Client: My target is the bacterial 3-hydroxyacyl-[acyl-carrier-protein] dehydratase FabZ: MTVETAVLQSADIMKILETLPHRYPFLMVDRIVEIDGDRSAIGIKNVTANEPHFLGHFPNAPVMPGVLIIEGMAQTAGAICCMSMGGGVPQLVYFMTIDNAKFRKPVLPGDRLEYHVTKVKQRGNIWRFDCVAKVDEAKVAEATVSAMLVPREPS

My starting design is a 90-residue minibinder: GKSLKEKAEERFRELIKEANKKHGKNYKLSDFDLSVSASKDIDEDGEPEYSISVSALPKKIPEGDLPYIAEMMLELFMFVDYEAIEKLSQ

The predicted pose of the binder on its target:
């Protein structure tokens, strides 16, 4: 029996570049999978040693900054919201709140980082997502974020 | 000394000053409702954890200016995270 009413989609890097304005070195997501409309998804980032933030974070101990993990979660959430709106206009994300942010394990070069995002609430263009970051099925970080999506027309 | 909120306010003033210079604006700290908190808790597995919450809600910022402010929130969060961990780990 096939369930025809729940089609989970994915977005490769080209679709992400069409959807988000973020670029190197601030684009923190490579792929998005298990996209359920604007309700939930899993963003994926391959963490590599040549990323510029590792120059200063930290000498002799490269660790992905927690703020960039939060950014990747927000980019994943923003991307699925933008795609559900038809995906024609890149959306800027203005963070309003970052709540109960916790960092449990370091994220290192070589890790395949997953951003599990689930919408909790939305009122107009303001959304709130519960986010969990995982590496090898272990929770490495979590936060609840609220943000405003603002359309940005290139001109 | 200074409380976590007072330190966050000082840092956010710096971020506003940088953004104003970069984009030709005249924003002030009073244009935002700033809220900061941090706590030390025990998680479900019995391990210690730090929990940090940051918000900077614009009061009357023109909607077209929100992109200039978007990055400041992440910089503020990074600062608060560092300060809160340093304070709570003592």
């Amino acid at each position: 029996m096939t369930v025809e009413t729940a089609v989970l989609q994915s977005a490769d890097i080209m679709k992400i570049l069409e959807t988000l304005p973020h670029r190197y070195p601030f684009l923190m997501v490579d792929r998005i999978v298990e996209i359920d409309g604007d309700r939930s998804a899993i963003g994926i980032k391959n963490v590599t040693a040549n990323e510029p933030h590792f120059l200063g974070h930290f000498p002799n101990a490269p660790v992905m900054p927690g703020v960039l993990i939060i950014e990747g979660m927000a980019q994943t959430a923003g991307a699925i919201c933008c795609m559900s709106m038809g995906g024609g206009v890149p959306q800027l994300v203005y963070f309003m709140t970052i709540d109960n942010a916790k960092f449990r394990k370091p994220v290192l070069p070589g890790d395949r980082l997953e951003y599990h995002v689930t919408k909790v609430k939305q009122r107009g263009n303001i959304w709130r997502f519960d986010c969990v970051a995982k590496v090898d099925e272990a929770k490495v970080a979590e936060a609840t974020v609220s943000a405003m999506l603002v359309p940005r027309e290139p001109s | 000394g200074k409380s976590l909120k007072e330190k966050a306010e000082e840092r956010f003033r710096e971020l506003i000053k940088e953004a104003n210079k970069k984009h030709g604006k005249n924003y002030k700290l009073s244009d935002f409702d700033l809220s900061v908190s941090a706590s030390k808790d025990i998680d479900e597995d019995g391990e210690p954890e730090y929990s940090i919450s940051v918000s900077a809600l614009p009061k009357k910022i023109p909607e077209g200016d929100l992109p200039y402010i978007a990055e400041m929130m992440l910089e503020l969060f990074m600062f608060v995270d560092y300060e809160a961990i340093e304070k709570l780990s003592q």

How does it sit on the target?

Consultant: All structures and outcomes here are computed, with nothing measured in a lab. The binder's second strand pairs with a target strand, its Ile52 making backbone hydrogen bonds with target Asn100 and Ala101, and its Val54 with target Ile98. At one end, binder Glu49 forms salt bridges with target Lys102 and Arg104. At the other, binder Leu57 rests on target Met96 and Thr97. The binder's second helix lays Ala70, Met73, Leu74, Phe77 and Met78 over a largely hydrophobic surface alongside.

Client: With that design as the baseline, is the L57T version a better binder?

Consultant: No, it is predicted to be far poorer. Binder Leu57 covers target Met96 and Thr97, whereas the threonine variant has no reliable placement. A shorter, more polar side chain probably cannot supply the same packing.

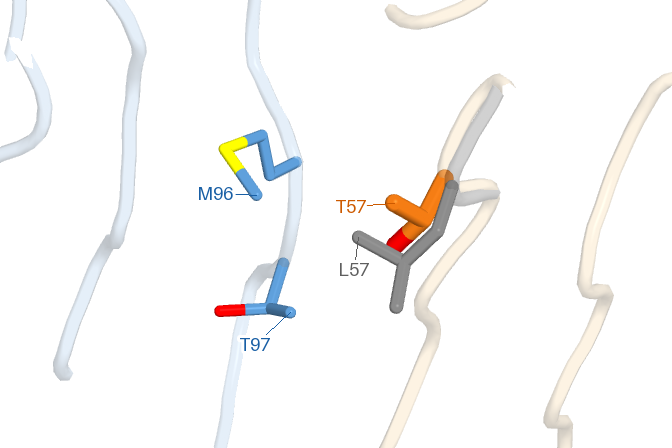
L57T overlaid on the earlier pose, with the old side chain gray, the new one orange, and target Met96 and Thr97 blue. Throughout, dashed lines are the polar contacts of just the one model drawn; only those that persist from model to model count as bonds in the text.

Client: Is the L74D variant predicted to bind more strongly?

Consultant: No, it is predicted to bind more weakly. Binder Leu74 touches target Phe26, Val67 and Phe95. Aspartate keeps only Phe95 and sits near target Glu71, so lost hydrophobic contact and repulsion between negative charges may both contribute.

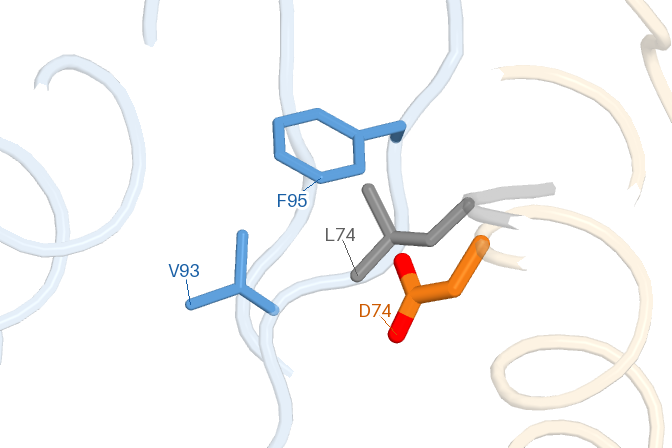
L74D beside target Val93 and Phe95, with the old binder overlaid on the new pose.

Client: If L66K were the only change, would binding stay the same?

Consultant: No, it is expected to decrease. Leu66, in a binder loop, lies against target Tyr94 and Met148, and lysine retains only Met148. Binder Tyr50 gains contact with target Phe103, but that apparently does not replace leucine's packing against the Tyr94 ring.

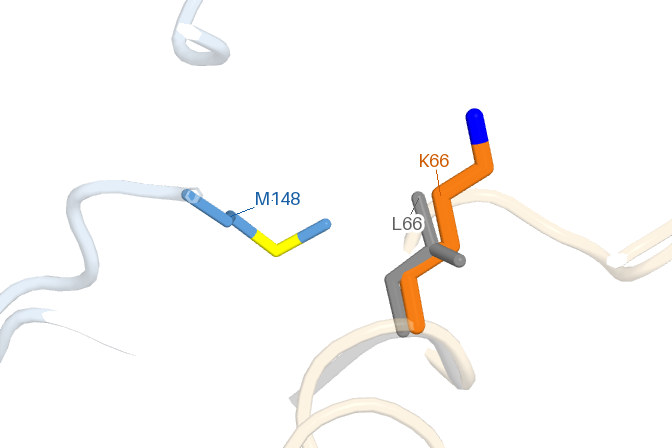
L66K beside target Met148, with the old binder overlaid on the new pose.

Client: Should I expect S53Y+L66I+A70V+F77L to boost binding?

Consultant: No, expect a decline. In the baseline, binder Ser53 hydrogen-bonds to the target's Asn100 backbone, binder Leu66 and Ala70 meet target Tyr94, and binder Phe77 nestles among target Val67, Ile70, Ile98, Ala101 and Phe103. The variant's pose is uncertain. Leucine may underfill the space the ring occupies, but this step cannot single out a mutation.

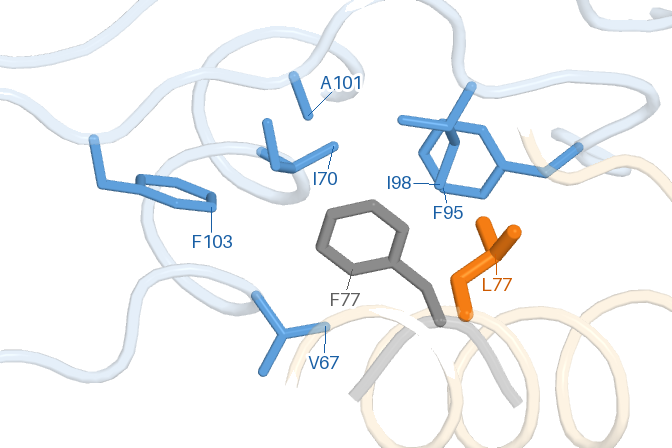
F77L overlaid on the earlier pose, among target Val67, Ile70, Phe95, Ile98, Ala101 and Phe103.

Client: Does A56I make a better binder than the baseline?

Consultant: No, they are predicted to be on par. On the binder strand, Ala56 only grazes target Met96, while isoleucine makes a backbone hydrogen bond with it. Binder Leu74 meanwhile loses target Val67, which may offset any gain. Alanine stays.

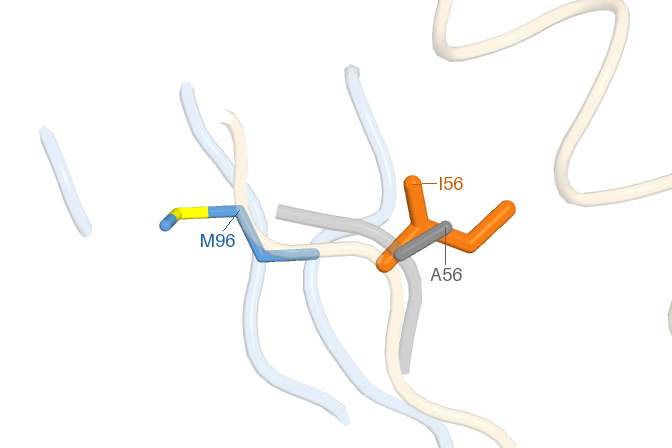
A56I beside target Met96.

Client: Is S55I+E63D+I69T+M73N predicted to bind more strongly?

Consultant: No, predicted binding is far weaker. Binder Ser55 contacts target Thr97, and binder Met73 contacts target Phe95 and Thr97, while the binder's loop residues Glu63 and Ile69 hardly engage. No dependable pose emerges for the variant. Putting polar asparagine in place of methionine is a plausible cause, though it is not isolated here.

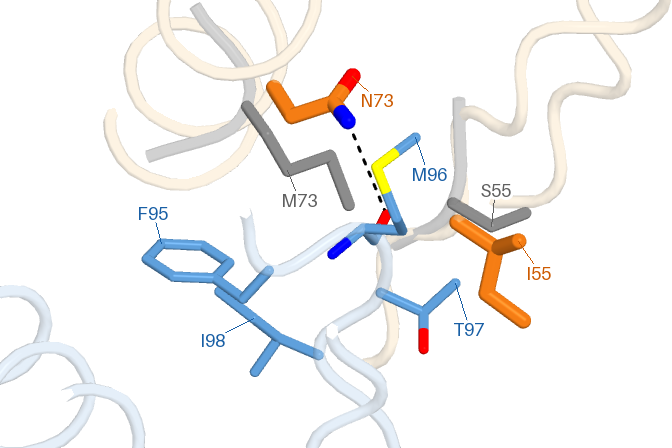
M73N and S55I beside target Phe95, Met96, Thr97 and Ile98.

Client: With A70D alone, would binding remain the same?

Consultant: No, it is predicted to increase. Like alanine, aspartate at this binder helix position leans on target Tyr94, but it adds a hydrogen bond to the target's Phe95 backbone. Binder Met73 also reaches target Ile98. The carboxylate may be satisfying an exposed backbone amide. A70D joins the baseline.

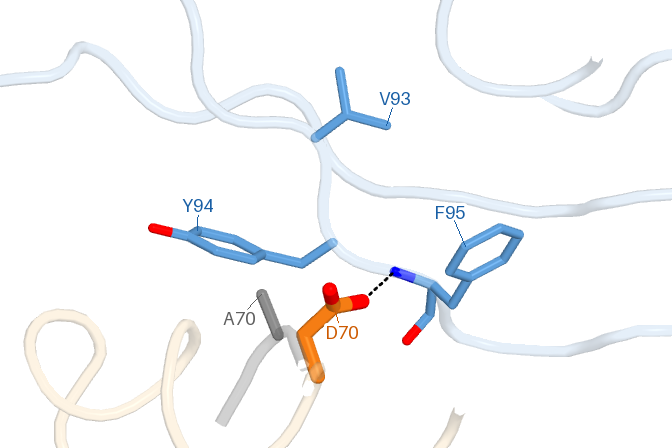
A70D beside target Val93, Tyr94 and Phe95.

Client: Should I expect a boost from adding M73F?

Consultant: Yes, the predictions make a boost likely. Binder Met73 now touches target Thr97 and Ile98, while phenylalanine spans Phe95 and Met96 as well. Its broad, rigid ring seems to cover the target strand more fully. The baseline becomes A70D+M73F.

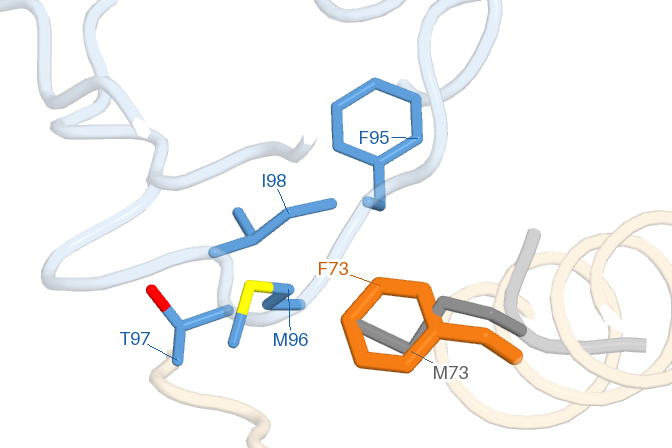
M73F beside target Phe95, Met96, Thr97 and Ile98.

Client: Is the D70S version better than that baseline?

Consultant: No, it is predicted to be a much poorer binder. Serine keeps aspartate's contact with target Tyr94 and its hydrogen bond to the Phe95 backbone, so that bond alone cannot explain aspartate's advantage. Binder Ser51 loses a hydrogen bond to target Asn100, and binder Leu57 gains contact with target Thr97. These changes do not account for so large a drop.

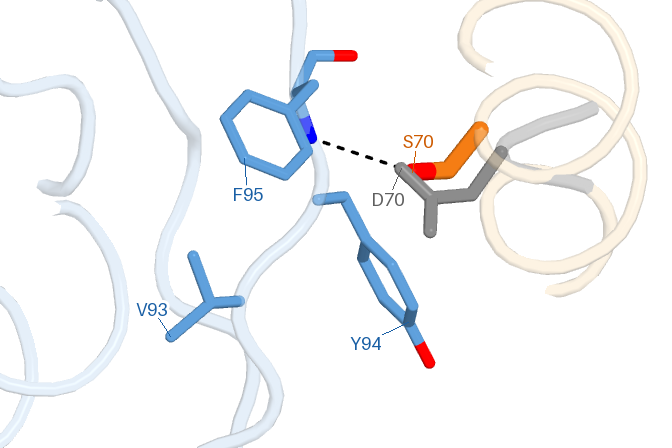
D70S beside target Val93, Tyr94 and Phe95.

Client: Is I52V predicted to strengthen binding?

Consultant: No, modelled binding is comparable, so the baseline stands. Either binder residue pairs with target Asn100 and Ala101 through its backbone, and both are beta-branched, which suits a strand. Binder Ser53 gains contact with target Asp99. The bond from binder Ser51 to target Asn100 disappears here too, suggesting that it matters little.

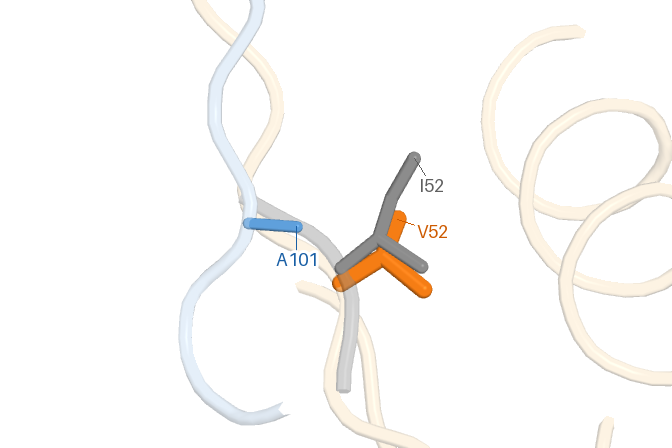
I52V beside target Ala101.

Client: If E49S were the only difference, would binding hold steady?

Consultant: No, it is expected to decrease. Binder Glu49 forms salt bridges with target Lys102 and Arg104, whereas short, neutral serine makes no lasting contact. Binder Asp41 picks up a salt bridge with target Lys102, apparently without making up the loss.

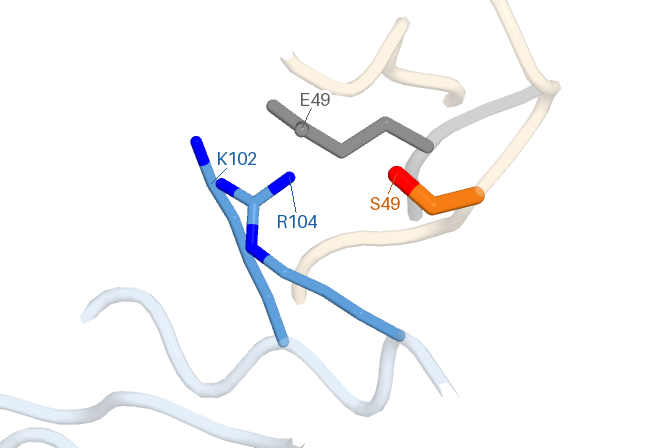
E49S beside target Lys102 and Arg104.

Client: Should I expect F73A to boost binding?

Consultant: No, expect a steep decline. Binder Phe73 covers the target from Phe95 to Ile98, and with alanine the binder cannot be placed with confidence. Phenylalanine ranks above both methionine and alanine, which suggests that this position rewards broad hydrophobic coverage.

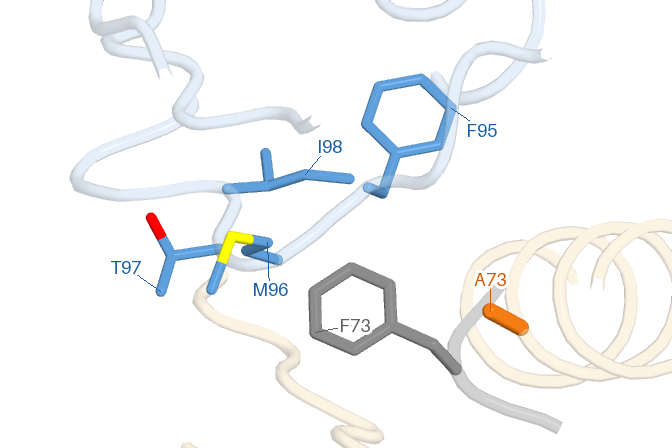
F73A beside target Phe95, Met96, Thr97 and Ile98.

Client: Is I52V+I69H+D70S+D81N a better binder than the baseline?

Consultant: Yes, it is predicted to be better, and all four mutations carry forward. Binder Val52 preserves the strand pairing. Binder Ser70 hydrogen-bonds to the backbone of target Val93, where aspartate used Phe95, and rests against Phe95. Binder His69 brushes target Tyr94, where isoleucine had no stable contact, and binder Asn81 touches target Phe103 more lightly than aspartate does. Elsewhere, binder Ser53 gains target Asp99 and binder Phe77 loses target Val67.

Alone, D70S is strongly unfavorable and I52V neutral, so context seems to matter. The accompanying mutations may let serine settle differently, but none can take the credit individually.

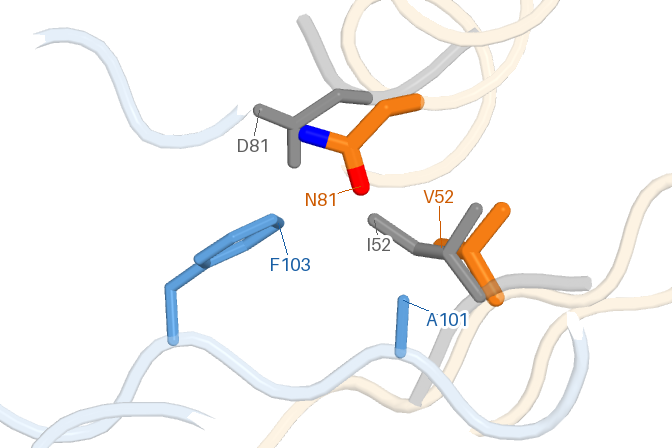
I52V and D81N beside target Ala101 and Phe103.

Client: Is E49A+Y50F+H69F+L74S predicted to bind more strongly?

Consultant: No, it is predicted to bind more weakly. Binder Ala49 gives up glutamate's contact with target Lys102 and salt bridge with Arg104. Binder Ser74 merely skims target Val67, where leucine meets Val67, Glu71 and Phe95. Binder positions 50 and 69 remain marginal. The losses probably outweigh new salt bridges from binder Asp41 and Glu44 to target Lys102 and Lys139, respectively.

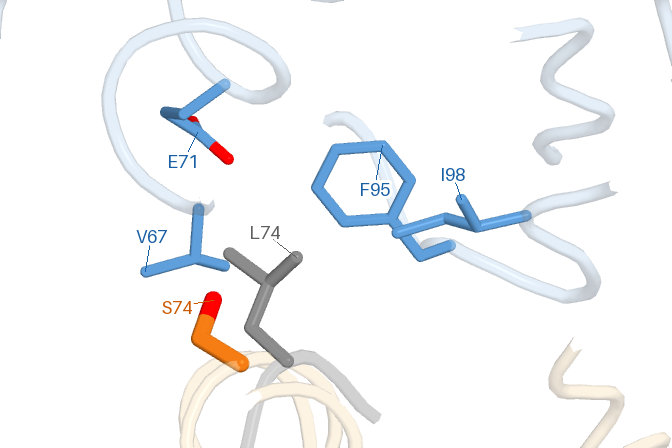
L74S beside target Val67, Glu71, Phe95 and Ile98.

Client: Would binding remain the same with S51W+S53N+S70L+N81Q?

Consultant: No, it is predicted to fall sharply. In the baseline, binder Ser51 touches target Lys102, binder Ser53 and Ser70 hydrogen-bond to the target backbone at Asn100 and Val93, and binder Asn81 grazes target Phe103. The variant finds no convincing pose. Every replacement is larger, so crowding is possible, and leucine's side chain cannot hydrogen-bond, but the effects are inseparable.

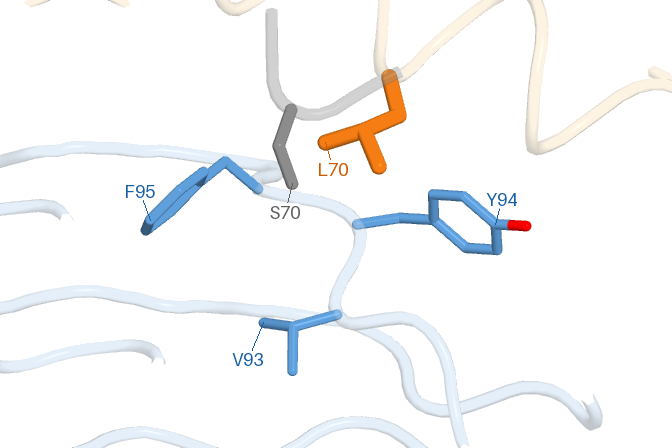
S70L beside target Val93, Tyr94 and Phe95.

Client: Should I expect a boost from E47V+S55I+F73S+F77L?

Consultant: No, expect a large decline. Binder Ser73 only brushes target Val93 instead of covering Phe95 to Ile98. Binder Leu77 meets target Met96 instead of Ile70, Ile98, Ala101 and Phe103. Binder Ile55 loses target Thr97, while binder Val47 newly touches target Lys102. The whole binder shifts, rearranging the strand's hydrogen bonds and breaking the salt bridge to target Arg104. Losing both rings may remove the helix's anchors.

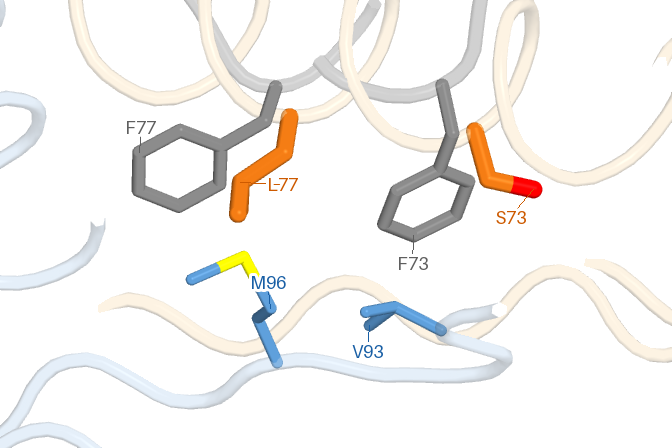
F77L and F73S beside target Val93 and Met96, with the old binder overlaid on the new pose.

Client: Does S53Y+V54N+F73Y+L74Y make a better binder?

Consultant: No, it is predicted to be far poorer. Binder Ser53 and Val54 ordinarily bond to the target backbone at Asn100 and Ile98, while binder Phe73 and Leu74 share target Phe95. The variant's placement is too uncertain to read new contacts. The tyrosines may crowd the interface or bury hydroxyl groups, and asparagine generally suits a strand less than valine does.

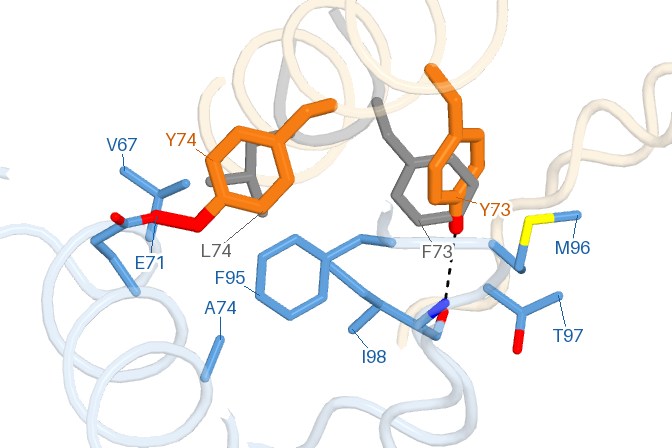
F73Y and L74Y among target Val67, Glu71, Ala74 and Phe95 through Ile98.

Client: Is the S55N variant predicted to bind more strongly?

Consultant: No, computed binding is weaker. Serine and asparagine at this binder strand position both contact target Thr97. Binder Leu74 loses target Val67, but that also happens with the neutral A56I, so the contacts leave this decline unexplained.

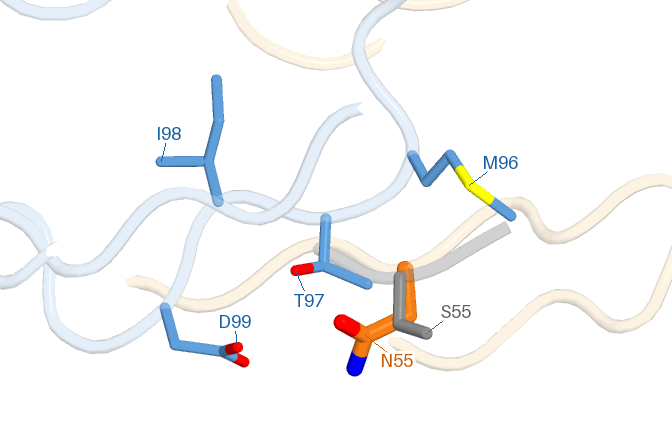
S55N beside target Met96, Thr97, Ile98 and Asp99.

Client: Which design comes out best overall?

Consultant: The one carrying I52V+I69H+A70S+M73F+D81N relative to the start. It is predicted to bind far better than the starting design, with a confidently modelled interface.

Its sequence is: GKSLKEKAEERFRELIKEANKKHGKNYKLSDFDLSVSASKDIDEDGEPEYSVSVSALPKKIPEGDLPYHSEMFLELFMFVNYEAIEKLSQ

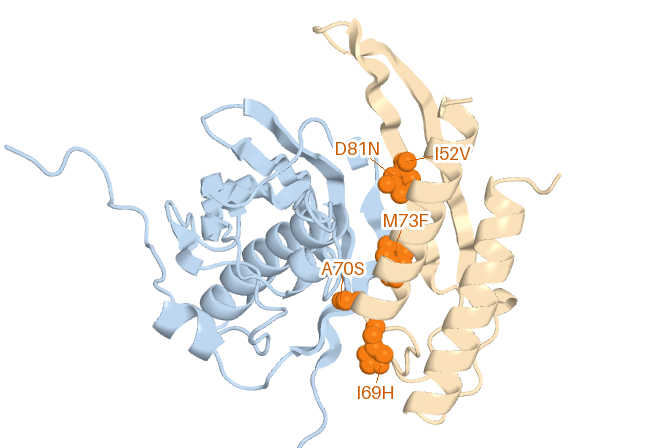
The whole final complex, with the target pale blue, the binder pale orange, and side chains that differ from the start as orange spheres.

Client: What does this target want from a binder?

Consultant: The predictions favor a strand paired along the target's Met96 to Ala101, through the backbones of binder positions 52, 54 and 56. Valine or isoleucine serves at 52. On that binder strand, they prefer glutamate at 49, facing target Lys102 and Arg104, serine over asparagine at 55, and leucine over threonine at 57. In the following loop, leucine beats lysine at 66.

On the binder helix, they favor phenylalanine at 73 and hydrophobic leucine at 74. Binder Phe77 also looks worth keeping, although it is only changed in combinations. Binder position 70 suits a small polar residue that reaches the target backbone, either aspartate or, only alongside its accompanying mutations, serine.

The predictions argue against shrinking the aromatic anchors, placing a negative charge near target Glu71, or adding several bulky side chains to the interface at once.